Editing a helical minibinder against a bacterial PTS IIB component

The binder covers a largely hydrophobic helical patch and its neighboring loops on the IIB component of a bacterial phosphotransferase system (PTS). All structures and binding outcomes here come from computation rather than experiment.

Target: MSKIVLTRVDSRLIHGQVVTKWLQQSGANEILVVSDELEQDEFLQSIYLMAAPPGVSVVIKGIESAKEYWESQEKEEKKVLFLVPDLTTLKAMVDQEIIKEEIQVGGLGGGPNRKNVLKNINLSEEDVAILTELLTKGIHVFFQAIPEENPLPIQKLIEKYQSL

Starting binder: DEEMEEMEEILEEIEEIIKEIDDPDIKEGMEELLKQFKRLYRRWLRRAANSKNPSYAADAFFMFLLNIYKQAKEVMKEREERRERERQ

Predicted complex (target, then binder):
Amino acid sequence: MSKIVLTRVDSRLIHGQVVTKWLQQSGANEILVVSDELEQDEFLQSIYLMAAPPGVSVVIKGIESAKEYWESQEKEEKKVLFLVPDLTTLKAMVDQEIIKEEIQVGGLGGGPNRKNVLKNINLSEEDVAILTELLTKGIHVFFQAIPEENPLPIQKLIEKYQSL
Amino acid sequence: DEEMEEMEEILEEIEEIIKEIDDPDIKEGMEELLKQFKRLYRRWLRRAANSKNPSYAADAFFMFLLNIYKQAKEVMKEREERRERERQ
Repeated sequence: MSKIVLTRVDSRLIHGQVVTKWLQQSGANEILVVSDELEQDEFLQSIYLMAAPPGVSVVIKGIESAKEYWESQEKEEKKVLFLVPDLTTLKAMVDQEIIKEEIQVGGLGGGPNRKNVLKNINLSEEDVAILTELLTKGIHVFFQAIPEENPLPIQKLIEKYQSL
Repeated sequence: DEEMEEMEEILEEIEEIIKEIDDPDIKEGMEELLKQFKRLYRRWLRRAANSKNPSYAADAFFMFLLNIYKQAKEVMKEREERRERERQ
């Protein structure tokens, strides 16, 4: 049975040595990217497929097809890094009971109605609502950009957002 | 900008390494991979120039180029190790 060795939220998806470091730290041999936008963009899919280091495969699925894909992996023995670009996509994976226990937030880019709360983390009011819902469900959510940093409970970032 | 300059420097270094590859099949494979990168990168640049909200694929392209670079370096490392074994 394939297992999730890391669930990471990162608006840049596959970037720099940060994702490569997390691949090594987690022991993943597959990156499952869940993005409706990328699923519809065959050109960008080809680039993300070539971005992975040797020995690691990239699988790109939209939200609905990710459920079917994950169910089909019951007889496989993969170590999967589950990678999503935003909290809306993450919430969909939690609602489908694919993601259950632990969520790392690595980066959330800027945009309309977003406030910078720490380094490369920008949150909207909707993001805070999602994070609060996850915490109410007892899911461990934390910020960690790179393995060398200590994880920070996401509650600290929510508190920062509310003070702004 | 700074990221563009870094990619260009890496690309030039890859081209120099490929020139020194002894095995013609490996050399041709590396040349084809580099051509693929350049073609896809030029296509992305045209797409980004014509977009109101250009896609943020630059990180993935950089990782793609770094993968090519690592492969080129590994080919040269293996060649050097073979040559040292032959001296002994």

Every edit is made to the binder. The reference is the best design so far, initially the starting one.

1. Binder W44, in helix 2, rests on target F43, while E74, in helix 3, has no steady contact. Might the W44G, E74K variant be expected to bind more poorly? Prediction: No, it should bind better, and it becomes the reference. G44 only grazes F43 and K74 makes no lasting contact, but binder N53 now hydrogen-bonds to target E37, and binder Y56 engages target S11 and R12. Losing the bulky ring may let the binder settle differently, though neither edit is tested alone.

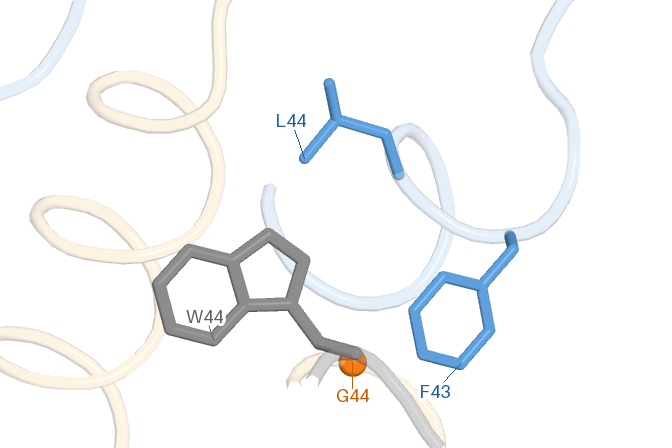
W44G beside target F43 and L44, with the old side chain gray, the new one orange and target residues blue. Throughout, dashed lines are the polar contacts of just the one model drawn; the text goes by what most predictions agree on, which may be fewer bonds.

2. In helix 3, A57 brushes target L44 and N67 hydrogen-bonds to the backbone of target M50, A51 and A52. Statement: A57I with N67W would impair recognition. True? Prediction: True, severely. No reliable binding arrangement emerges. Both edits add bulk, so either could crowd the interface.

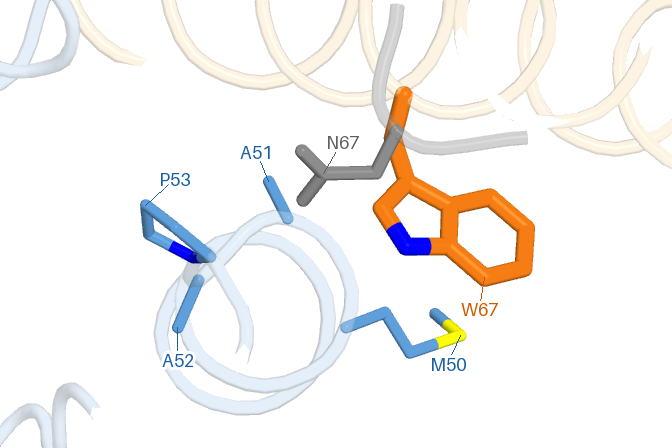
N67W with target M50, A51, A52 and P53.

3. R43, in helix 2, leans on target F43, and A60, in helix 3, sits against target I47 and Y48. Does the R43I, A60K variant bind more tightly than the reference? Prediction: No, binding is far weaker, and the binder's placement is uncertain. A long, charged lysine plausibly suits alanine's hydrophobic niche poorly, but R43I may contribute.

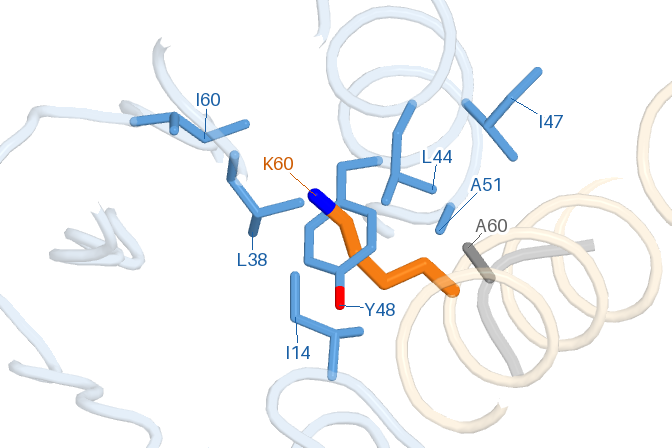
A60K, overlaid on the reference's pose, with target L44, I47, Y48 and A51.

4. Loop residue K52 skims target E37, and A60 meets target I47 and Y48. Before I order K52R with A60I, does the pair hurt binding? Prediction: Yes, greatly, leaving no dependable model of the complex. Since K52R preserves the charge, crowding by isoleucine seems the likelier cause.

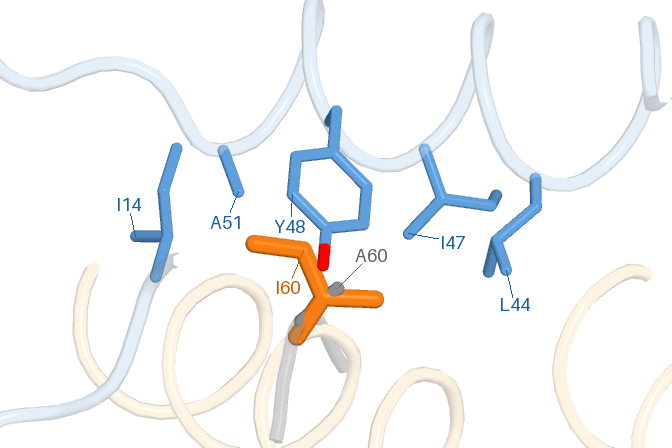
A60I among target I14, L44, I47, Y48 and A51.

5. F61, in helix 3, lies against target F43 and I47, and N67 bonds to the target backbone. Might F61R with N67W be expected to bind more poorly? Prediction: Yes, much more poorly, with no convincing docked position. Putting charge on a hydrophobic patch and losing asparagine's hydrogen bonds could each be costly.

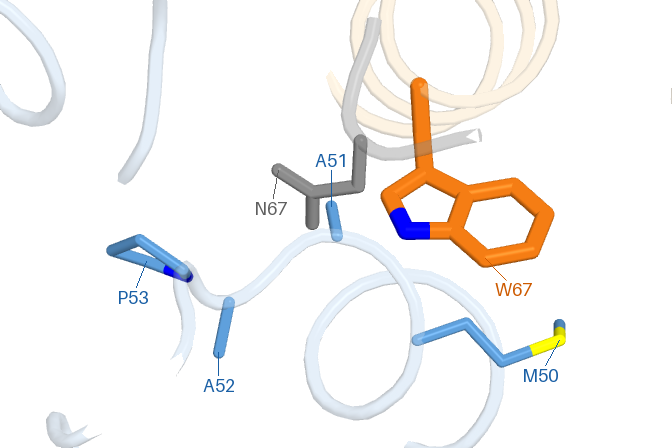
N67W near target M50, A51, A52 and P53.

6. In helix 3, Y56 hydrogen-bonds to the backbone of target S11 and touches R12, L13, L38 and L44. Binder D59 forms a salt bridge with target R12 and touches H15. Statement: Y56D with D59T would impair recognition. True? Prediction: True, drastically. The complex cannot be modelled with confidence, perhaps because both the aromatic ring and the salt-bridging side chain are gone.

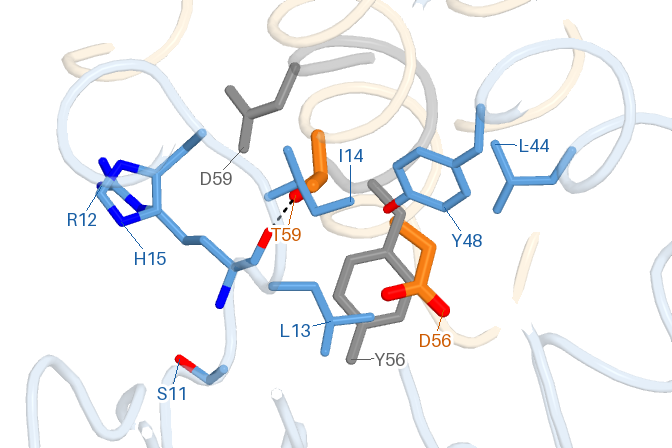
Y56D and D59T with target S11, R12, L13 and H15.

7. Binder Y56 and N67 hydrogen-bond to the target backbone at S11 and M50 to A52, respectively. Does Y56D with N67V bind more tightly than the reference? Prediction: No, far more weakly, with no trustworthy pose. Aspartate is a poor partner for leucines and valine's side chain cannot hydrogen-bond, so either may be responsible.

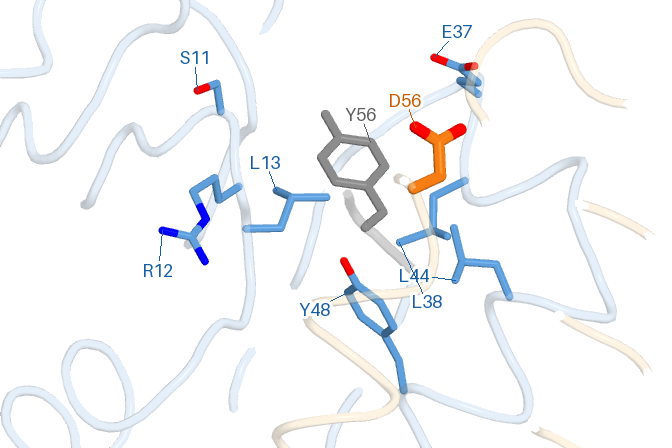
Y56D with target S11, R12, L13, L38 and L44.

8. The amide of binder N67 meets the backbone of target M50 to A52. Before I order N67Y alone, does it hurt binding? Prediction: Yes, badly. Y67 touches target P54 instead of making those hydrogen bonds. Binder M63 gains target I14, but binder L40 and Y56 lose target I47 and L44, respectively, suggesting that the rigid ring nudges the binder out of place.

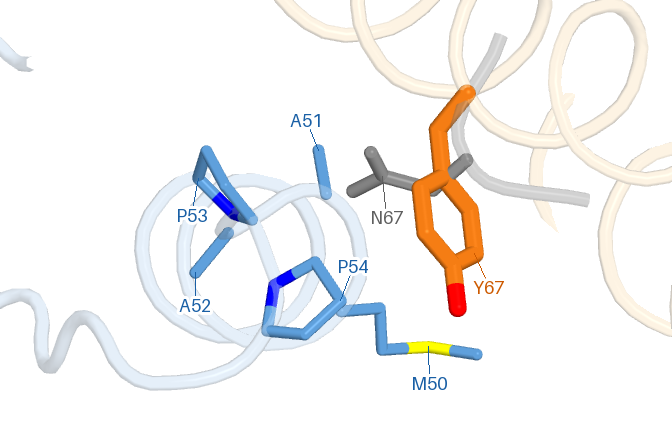
N67Y along target M50 to P54.

9. L40, in helix 2, contacts target I47, and F64, in helix 3, contacts target M50. Might L40I with F64L be expected to bind more poorly? Prediction: Yes, much more poorly, and no clear binding mode remains. Both replacements are hydrophobic, so shape probably matters at one or both positions.

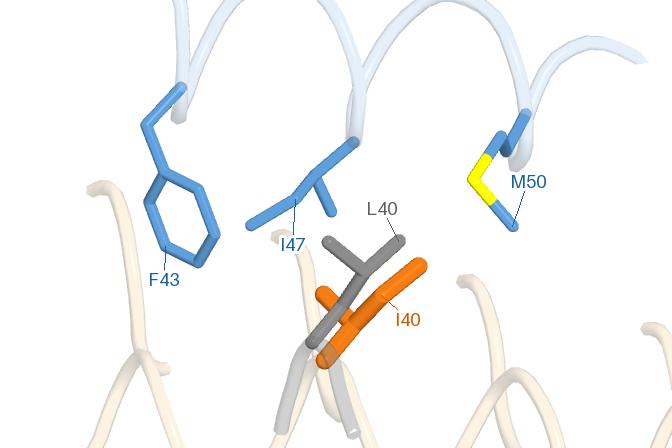
L40I facing target F43, I47 and M50.

10. Q36, in helix 2, hardly reaches target M50, while Y56 lies against target R12, L13, L38 and L44. Statement: Q36A with Y56R would impair recognition. True? Prediction: True, severely, leaving the pose unresolved. Arginine beside target R12 may be repelled, although Q36A cannot be ruled out.

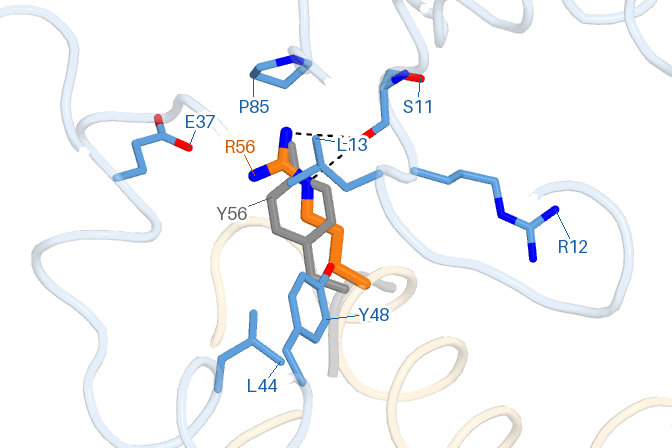
Y56R with target S11, R12, L13 and L44.

11. Binder Y56 bonds to target S11 and spans R12, L13, L38 and L44. Does Y56A alone bind more tightly than the reference? Prediction: No, binding is far weaker. A56 keeps target R12 and L13, and its backbone bonds to target Y48, but it loses S11, L38 and L44. Binder N53 switches from target E37 to S11, and binder L40 and F61 each lose a hydrophobic contact. The tyrosine apparently helps seat the whole interface.

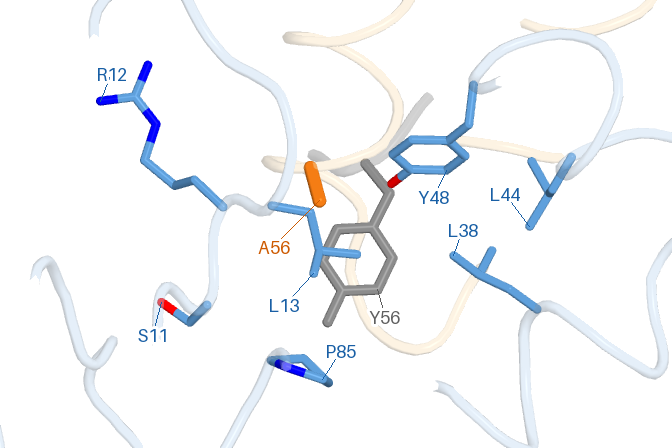
Y56A with target S11, R12, L13, L38, L44 and Y48.

12. Binder R43 rests on target F43. Before I order R43L, does it hurt binding? Prediction: Yes, binding suffers. Leucine still touches F43, so the contacts do not explain the loss. Length or positive charge may matter.

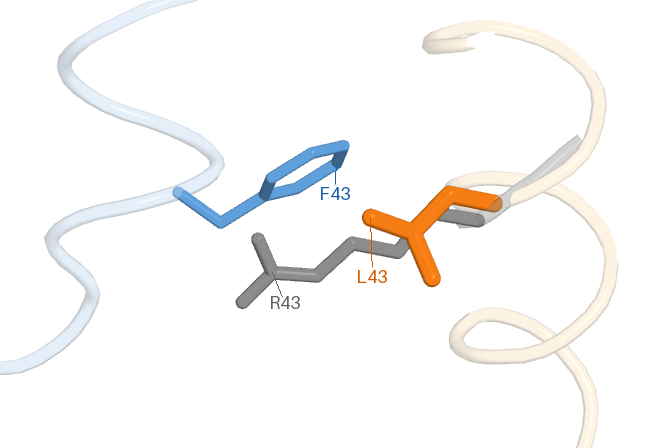
R43L beside target F43.

13. Binder F61 contacts target F43 and I47. Might F61Y be expected to bind more poorly? Prediction: Yes, much more poorly. Y61 keeps I47 but loses F43. Binder M63 and F64 gain contacts, yet L40 loses target I47 and N67 loses its bond to target M50. The added hydroxyl probably fits this hydrophobic spot poorly and shifts the binder.

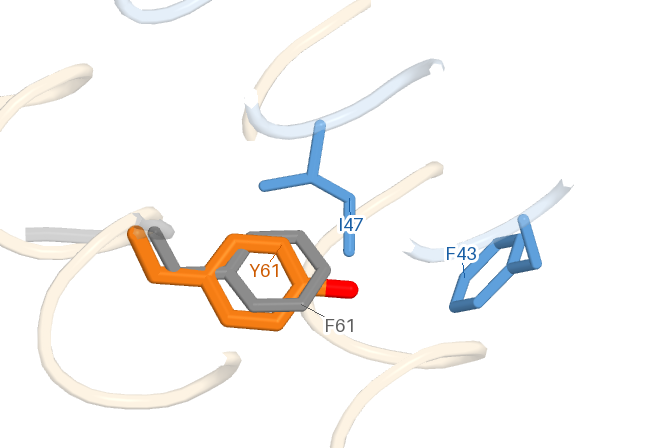
F61Y beside target F43 and I47.

14. Binder A57 lightly touches target L44. Statement: A57V would impair recognition. True? Prediction: True, recognition declines. Valine still only brushes L44, although binder F64 gains target A51. The contacts offer no clear cause, but valine's branched side chain is less favorable in a helix.

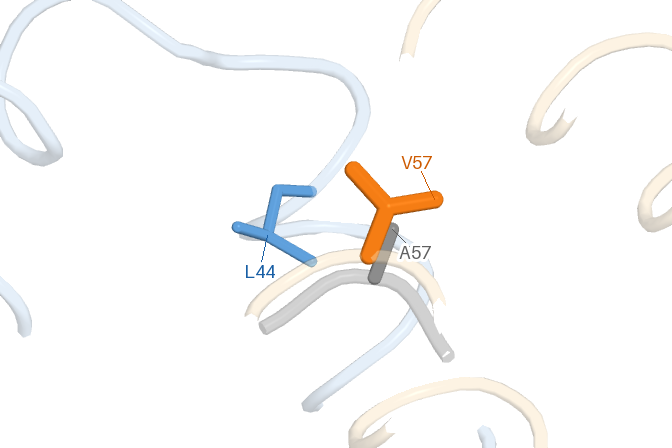
A57V near target L44.

15. Binder R43 lies on the ring of target F43. Does R43K bind more tightly than the reference? Prediction: No, binding is essentially unchanged, and the reference stays. Lysine keeps the contact. Taken with R43L, this suggests a preference for a long, positive side chain, perhaps because the target's D41 is nearby.

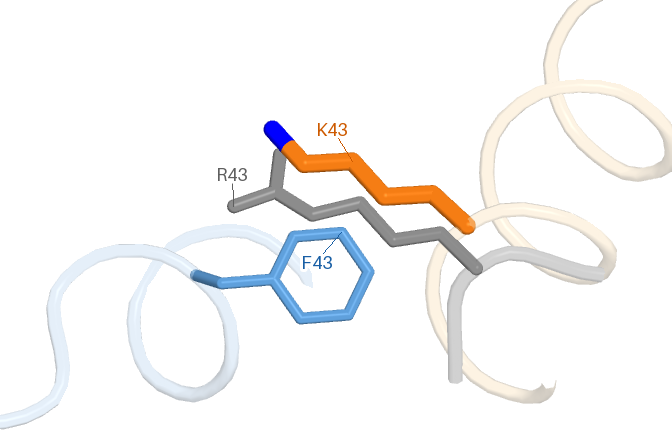
R43K beside target F43.

16. Binder N67 hydrogen-bonds to the backbone of target M50, A51 and A52. Before I order N67Q, does it hurt binding? Prediction: No, it helps, and the variant becomes the reference. Q67 trades those bonds for packing against target A51, A52 and P53. Binder L40, M63 and F64 gain target M50, I14 and A51, respectively. The hydrogen bonds thus seem dispensable, and flexible glutamine may follow this surface as a bulky ring cannot.

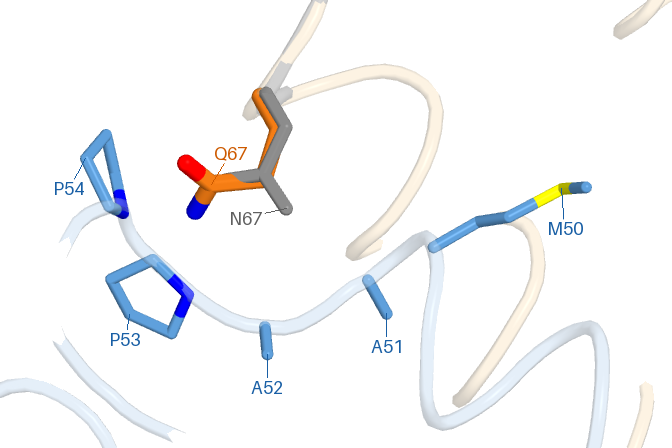
N67Q along target M50 to P54.

17. In the new reference, binder Y56 bonds to target S11 and contacts R12, L13 and L38. Might Y56S be expected to bind more poorly? Prediction: Yes, far more poorly, with no credible placement. Serine retains a hydroxyl but presumably lacks the ring's reach and packing surface.

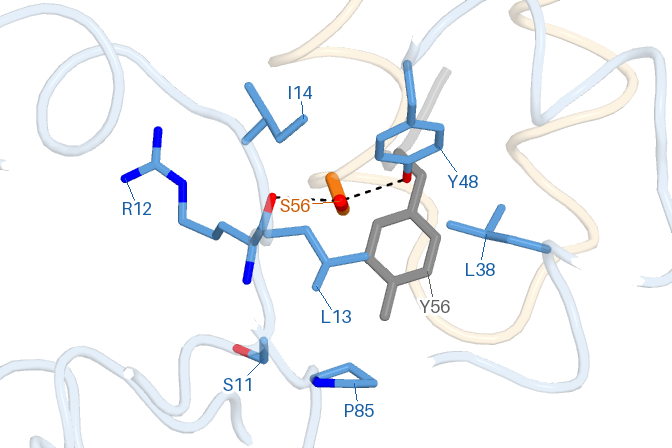
Y56S with target S11, R12, L13 and L38.

The best design overall carries W44G, E74K and N67Q. It is predicted to bind better than the starting design, with a confidently modelled interface.

Final binder: DEEMEEMEEILEEIEEIIKEIDDPDIKEGMEELLKQFKRLYRRGLRRAANSKNPSYAADAFFMFLLQIYKQAKKVMKEREERRERERQ

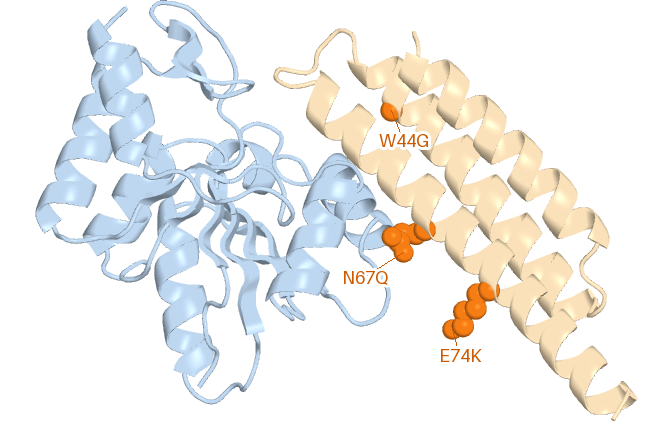
The final complex, with the target pale blue, the binder pale orange and side chains changed from the start as orange spheres.

Against this target, the predictions favor an interface carried mainly by binder helix 3: tyrosine at 56 for the target's S11 to L13 loop, phenylalanine at 61 for target F43 and I47, and glutamine at 67 for target A51 to P53. They also favor alanine at binder position 57 and arginine or lysine at 43. Binder L40, A60, F64 and the salt-bridging D59 look worth keeping, though they change only in paired edits, as do the favored G44 and K74. Binder M63 adds packing, N53 a hydrogen bond to target E37, and R47 a salt bridge to target D41, all untested by edits. The predictions argue against shrinking Y56, adding a hydroxyl to F61, putting leucine at 43 or a bulky ring at 67, and, less certainly, enlarging A60.